# Reading the interface of a minibinder against a copper(I)-binding protein

The target is a copper(I)-binding protein from Sphingomonadaceae, possibly a single domain of it. Its binding site combines methionine-rich strands with several loops.

Target sequence: MRVVPLVLMSVTLAACHTAPAEPQASDAWIRLPAVPGRPGAAYFTLTGGKSDDALVGVSTPAAARSELHESMKNDAGMMTMQALKSVRLAAGGTVKFAPGAKHVMLFDIGADVRPGANVPMTLTLASGAAVKTTAHVVAAGEDASE

Starting binder, a helical design of 85 residues: MNEYEREFMDRLYRKIEKNQEESPSVGSFDLAAFLAENLAPPDQLDREEMMEVLRGAAESLSGKKREIFEKSLKEAVREFEEENR

Folding the sequences together gives this model.
């Protein structure tokens, strides 16, 4: 007796392992402040998983407190900054935190946090999911490449 | 920051962007964003704290980044003083 196995095997590849199953963070880095005691900044790329969500918080043992912010230039060319309570993260979408755009303001960075360090960072989503990543620390006046 | 300090900072940001656009050797480093990050949160600095941040930002920069930043600062100070006295 012949089995009819062949038709079912072609369907499994349509599920495509290219879609992220869970939210992911990449390219995370922290820039130290130019003046000790002032806030630093954190940046990263956050990619959505299978469902719409929102970034609601960021924490790291390197700093006592953090806030989400967005920098922008108004019509007069002035840099302005405003706090964000959350940042939308569409399913499979990408949100980039970068200088001059969205960033995390890090308050009271520990004096032992030095350029070249790698520190844990946790991104908390509105769903309750936690995305863990490692941030590379750079000196003031530098970008992530060094 | 009071209204005069905010007007000065607006001028400084415009000078930074103009001078950086004219100096392609600086690459992609965003000097205006760097300064804004160091002044955050806005409106909570007095003048002496603002001046400390400006000096610290300059001292943390090197090479062409520092040259452009310091040039922009000098120009903004000169122009601001001319308009206000």
């Amino acid at each position: 007796m012949r089995v009819v196995p062949l038709v079912l095997m072609s369907v499994t590849l349509a599920a495509c392992h290219t879609a992220p199953a869970e939210p992911q963070a990449s390219d995370a880095w922290i820039r130290l402040p130019a003046v000790p005691g002032r806030p630093g900044a954190a940046y990263f790329t956050l990619t959505g998983g299978k469902s719409d969500d929102a970034l609601v918080g960021v924490s790291t043992p390197a700093a006592a407190r953090s806030e989400l912010h967005e920098s922008m230039k108004n019509d007069a060319g002035m840099m302005t900054m405003q706090a964000l309570k959350s940042v939308r993260l569409a399913a499979g979408g990408t949100v980039k935190f970068a200088p001059g755009a969205k960033h995390v303001m890090l308050f009271d960075i520990g004096a032992d946090v030095r350029p070249g360090a790698n520190v844990p960072m946790t991104l908390t989503l509105a769903s309750g999911a936690a995305v863990k990543t490692t941030a590379h620390v750079v000196a003031a006046g530098e970008d992530a490449s060094e | 920051m009071n209204e005069y300090e905010r007007e000065f900072m607006d001028r400084l940001y415009r000078k930074i962007e103009k001078n950086q656009e004219e100096s392609p050797s600086v690459g992609s480093f965003d000097l205006a964003a760097f300064l804004a990050e160091n002044l955050a949160p806005p409106d909570q600095l007095d003048r002496e704290e603002m001046m400390e941040v400006l000096r610290g930002a300059a001292e943390s920069l090197s090479g062409k980044k520092r040259e452009i930043f310091e040039k922009s600062l000098k120009e903004a100070v000169r122009e601001f003083e001319e308009e206000n006295r």

The site includes the target's R31 to Y43 stretch, the segment from K73 to M81, residues from P99 to F107, and a loop beginning near A140. Nothing here is measured: every structure and outcome is predicted. Each variant is made from the running best and compared with it, and replacements always refer to binder residues.

## 1. E37K

Predicted binding after E37K deteriorates sharply. In the binder's second helix, E37 forms a salt bridge with target R31 and a hydrogen bond with target Y43. Lysine loses both, instead hydrogen bonding to the target's P39 backbone and lying against its G40, A41, M81 and H103. Binder R14, A33 and F34 also lose contacts. A positive charge beside the target's R31 is a likely cause of the penalty.

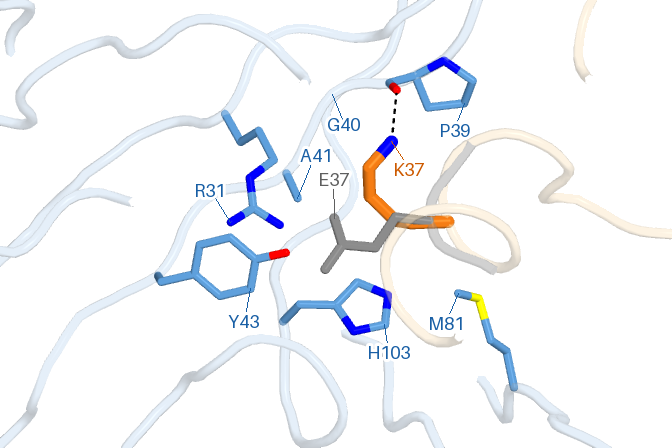
E37K, with the old side chain in gray, the new one in orange, and target residues including R31, P39 and Y43 in blue. These views use one predicted model apiece and draw its polar contacts as dashes; the discussion ignores those that don't recur across predictions.

## 2. S72A

With S72A, the binder's predicted affinity holds steady. Neither side chain at this fourth-helix position keeps contact with the target. Elsewhere, binder M1 and M9 reach target M78, and binder D10 shifts from M78 to target A76, without evident benefit. The starting design remains the running best.

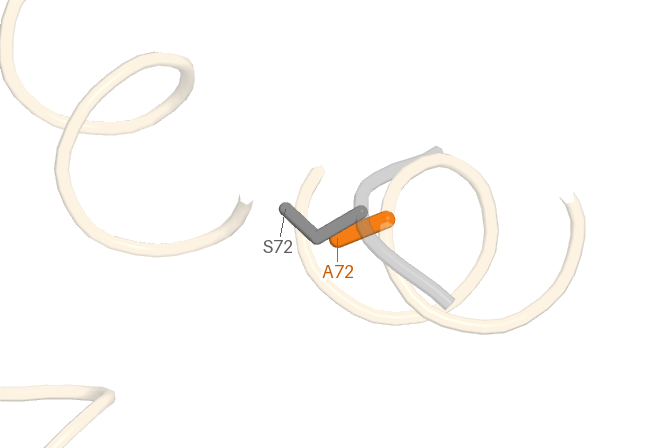
S72A, with no target residue close enough to be drawn.

## 3. D10Q

Our model suggests that D10Q enhances recognition of the target. The first-helix aspartate rests against target M78, whereas glutamine touches both A76 and M78. Binder M1 and M9 also meet M78. Similar contacts appear with S72A to no effect, so removing a charge beside this nonpolar patch may matter more than the added reach. D10Q is carried forward.

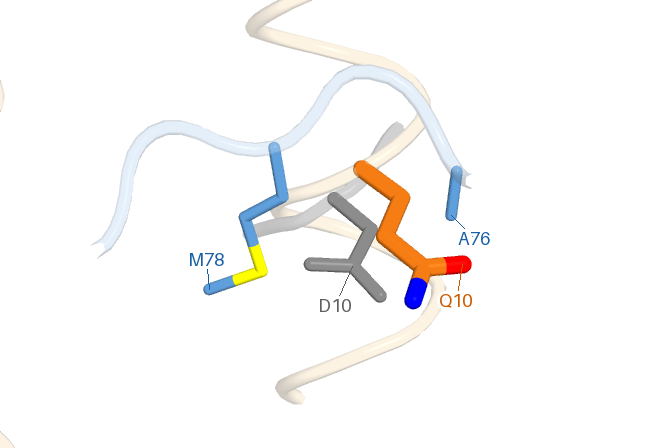
D10Q beside target A76 and M78.

## 4. G56Y+A57M

Per the model, G56Y+A57M probably does not alter affinity. Both third-helix positions originally only graze the target. Tyrosine now covers target A34, V35 and P36, and methionine leans on A34. However, binder R14 loses its hydrogen bond to the target's A76 backbone, and binder E17 loses its salt bridge with target K73. Gains and losses may cancel, and the pair is not kept.

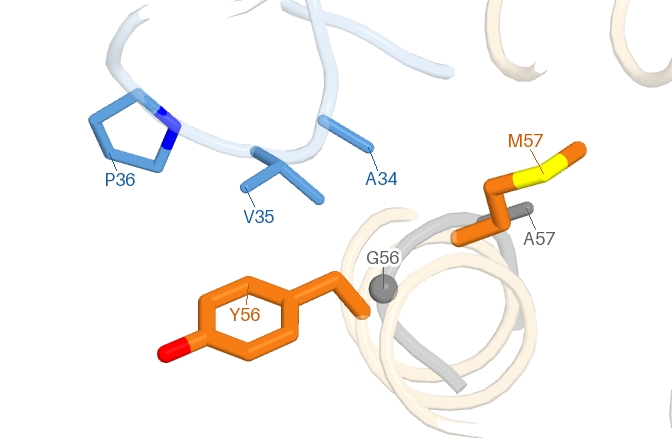
G56Y+A57M beside target A34, V35 and P36.

## 5. F34A+L39K

For F34A+L39K, the predicted call is far worse. In the running best, binder F34 lies against target R31, A140 and G141, while binder L39 brushes target R38. The variant cannot be placed reliably on the target, so its contacts are unknown. Losing the aromatic ring could leave a gap, and lysine could repel R38, but neither replacement can be blamed alone.

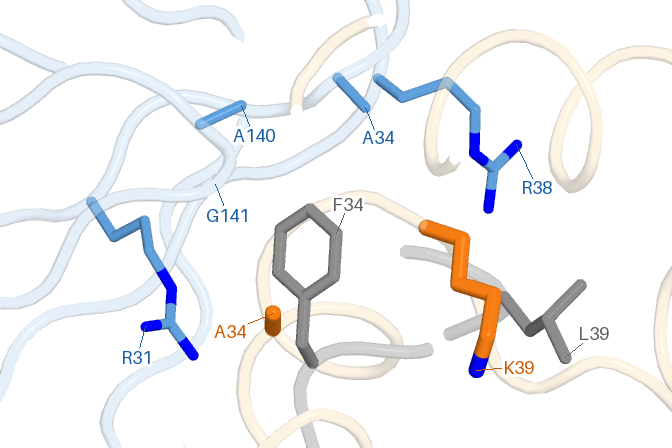
F34A+L39K laid onto the earlier design's pose, near target R31, R38, A140 and G141.

## 6. E37I

Computed binding after E37I remains comparable. Isoleucine gives up glutamate's bonds to target R31 and Y43 and settles against target G40, A41, H103 and M105. Nonpolar packing apparently compensates, which suggests that the salt bridge is dispensable. The running best keeps E37.

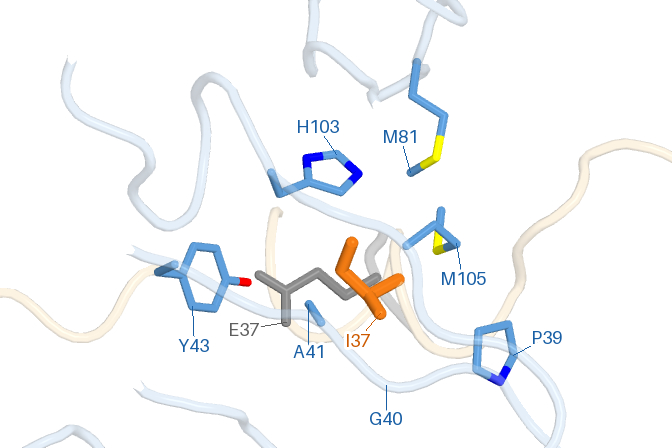
E37I among target G40, A41, Y43, H103 and M105.

## 7. E37Y

When E37Y modifies the binder, its predicted affinity falls. Tyrosine lies against target R31 and hydrogen bonds to the backbones of target L32 and A140, replacing glutamate's bonds to R31 and Y43. Binder F34 loses contact with target R31 and G141, but it also does so with the tolerated isoleucine. The large, rigid ring may simply fit this space less well.

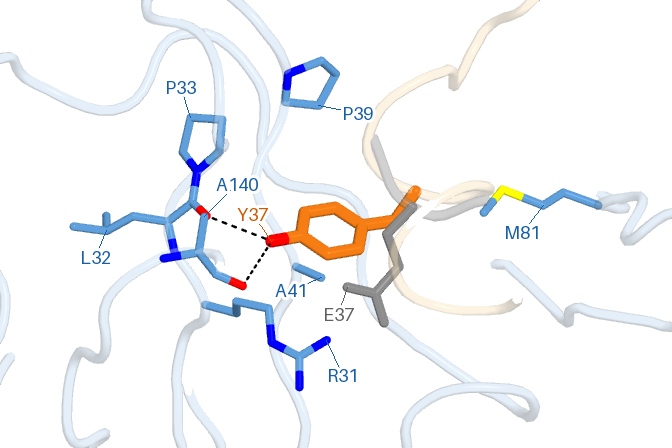
E37Y near target R31, L32 and A140.

## 8. L39W

Our model suggests that L39W hinders recognition of the target. Leucine only skims target R38, and tryptophan finds no lasting contact. Around it, binder E37 trades its salt bridge with target R31 for other contacts, binder N38 loses its backbone hydrogen bond to target R38, and binder P41 leaves target F107. Extra bulk at the end of the second helix seems to displace neighbors that do the binding.

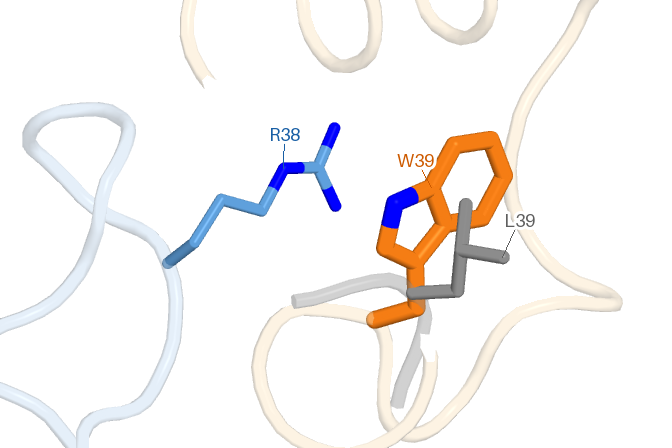
L39W beside target R38.

## 9. R6M+L45I

Per the model, R6M+L45I probably leaves affinity unchanged. Binder position 6 makes only glancing contact with target M78 as either residue. At loop position 45, isoleucine touches target R38 more lightly than leucine does, and binder M1 slips off M78. These contacts appear to contribute little, and neither replacement is kept.

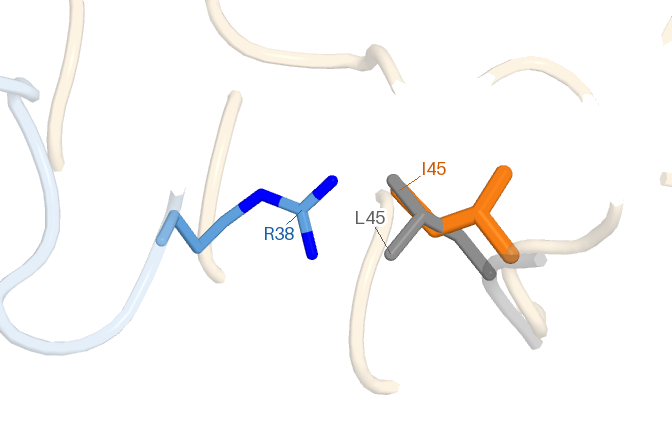
L45I beside target R38.

## 10. S28Q

For S28Q, the computed call is no difference. This binder loop residue goes from grazing target S145 to grazing target D143. Binder K65 gains a salt bridge with target E146, but charge pairs at an interface's edge often add little because water competes for them. Serine stays.

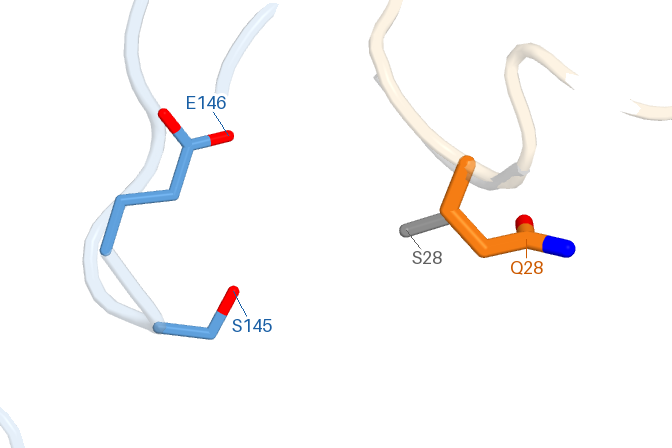
S28Q near target S145 and E146.

## 11. S60F

Predicted binding after S60F deteriorates greatly. The third-helix serine sits against target A140, and phenylalanine touches both A140 and target A34. These contacts do not explain the drop. One possibility is that the space between the two target loops is too tight for a ring.

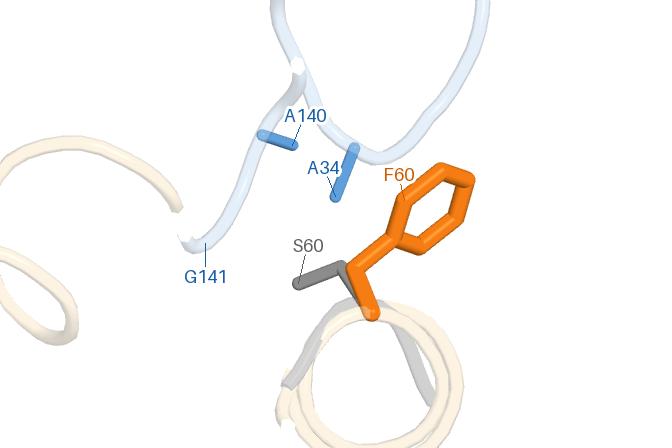
S60F near target A34, A140 and G141.

## 12. E37Q+A57V

With E37Q+A57V, the binder's predicted affinity rises. Glutamine exchanges the salt bridge and the bond to target Y43 for hydrogen bonds to target R31 and to the backbones of R31 and P39, while nestling against target G40 and A41. Unlike glutamate, an amide can donate hydrogen bonds as well as accept them, which plausibly suits this exposed backbone.

Binder V57, like the alanine before it, only brushes target A34. Elsewhere, binder A32 gains contact with target M79, and binder N38 with target A34. The contacts point toward Q37, but the variant does not separate the two replacements. Both join D10Q in the running best.

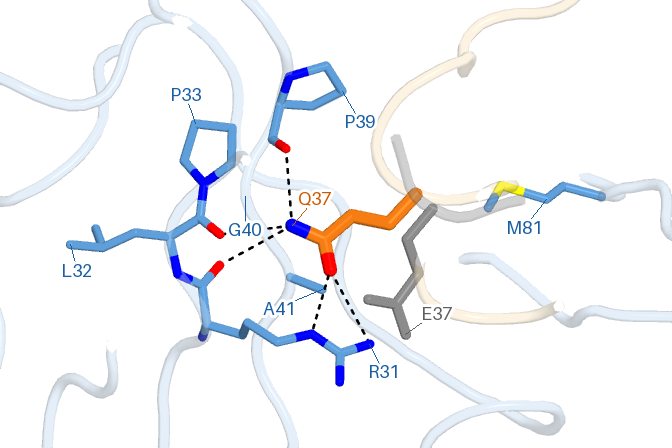
E37Q among target R31, P39, G40 and A41.

## 13. Q10V

Our model suggests that Q10V does not affect recognition of the target. Valine touches target A76 and M78 just as glutamine does. This supports the inference that the patch favors an uncharged partner, with no particular need for an amide. Q10 is retained.

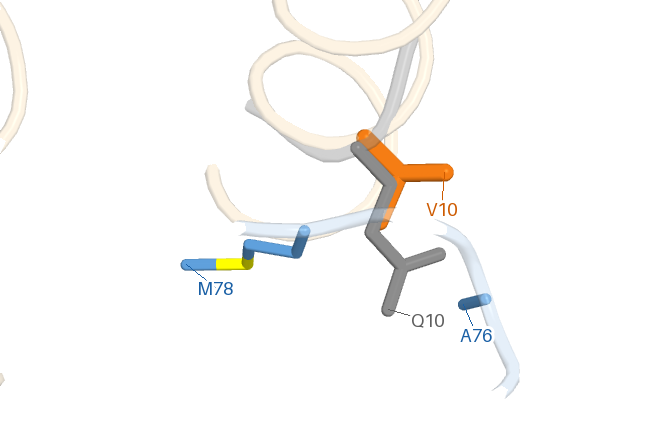
Q10V beside target A76 and M78.

## 14. M1Q

Per the model, M1Q probably makes no difference to affinity. The binder's first methionine rests on target M78, whereas glutamine makes no persistent contact. Chain ends are often mobile, which may explain why the loss costs so little. The running best is unchanged.

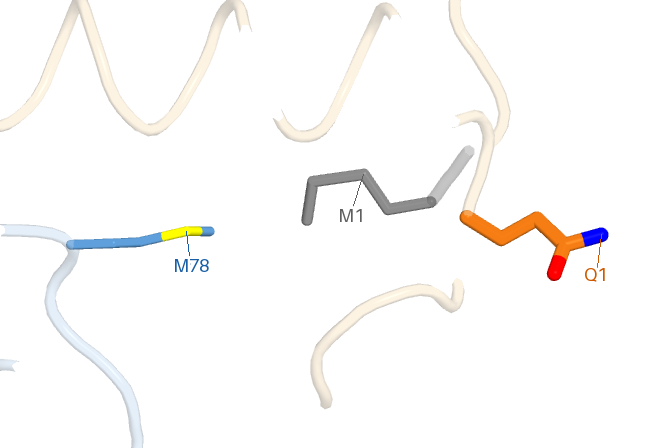
M1Q near target M78.

## 15. R14Q

For R14Q, the predicted call is no difference. Both residues at this first-helix position hydrogen bond to the backbone of target A76. A neutral donor apparently serves as well as a charged one, and R14 stays.

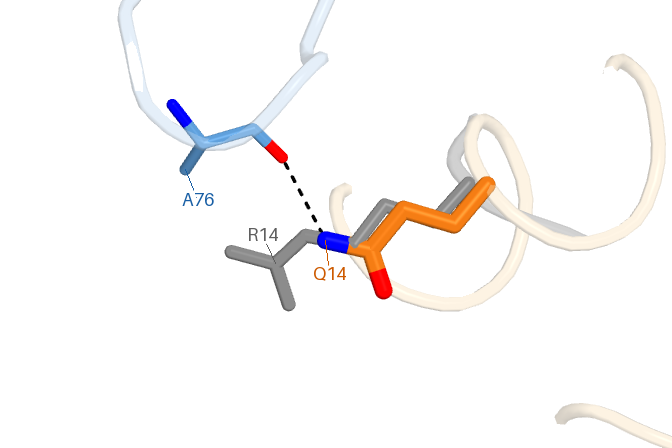
R14Q beside target A76.

## 16. Q10D+Q37E

Computed binding after Q10D+Q37E deteriorates. Binder D10 keeps contact with target M78 but loses A76. Binder E37 regains its salt bridge with target R31 and its bond to Y43, giving up the backbone hydrogen bonds. Because V57 remains, the result supports the value of the glutamines as a pair, without apportioning it between them. The variant is not kept.

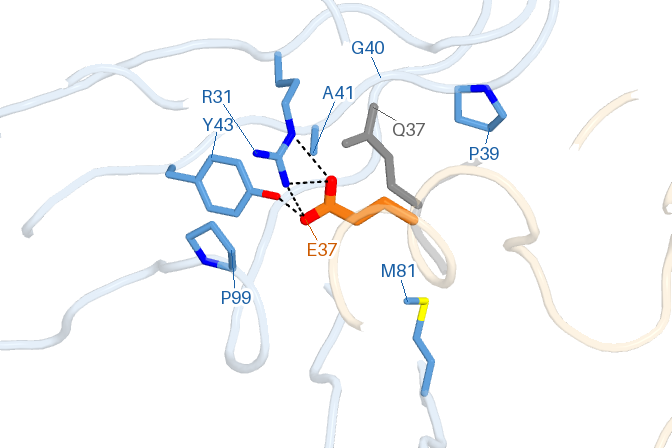
Q37E among target R31, P39, A41 and Y43.

## The resulting design

The overall best carries D10Q+E37Q+A57V. It is predicted to bind far better than the start, and its interface is modelled with confidence.

Final sequence: MNEYEREFMQRLYRKIEKNQEESPSVGSFDLAAFLAQNLAPPDQLDREEMMEVLRGVAESLSGKKREIFEKSLKEAVREFEEENR

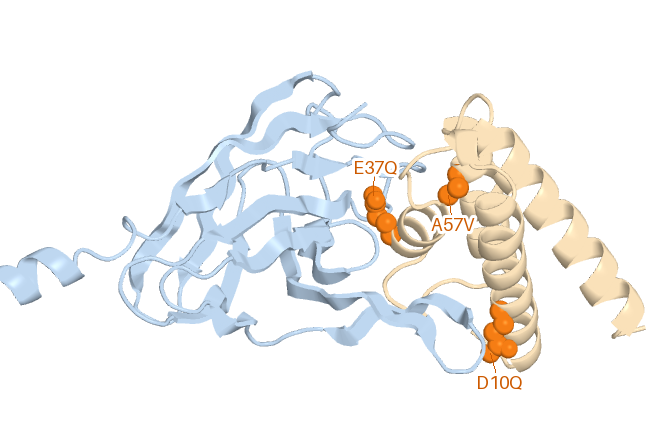
The whole final complex, with the target in pale blue, the binder in pale orange, and the side chains changed by D10Q+E37Q+A57V as orange spheres.

## What this target wants from a binder

The predictions favor an interface centered on the binder's second helix and the loop after it. In the best design, Q37 offers a neutral amide to the target's R31 and P39 backbones, and aromatic F34 covers target R31, A34, A140 and G141, though neither is tested in isolation. Binder N38 and A40 hold target R38 through their backbones.

Along the first helix, the predictions favor an uncharged residue at position 10, glutamine or valine, facing target A76 and M78. Nearby, binder Y13 covers target M78 and M79, E17 pairs with target K73, and position 14 accepts either hydrogen bond donor tried. The replacements tested at binder positions 1, 6, 28, 45, 56 and 72 leave predicted binding about the same.

The predictions argue against lysine or tyrosine at binder position 37, tryptophan at 39, phenylalanine at 60, and the F34A+L39K combination. Around the target's loops, they favor side chains of modest size with well-matched chemistry over added bulk.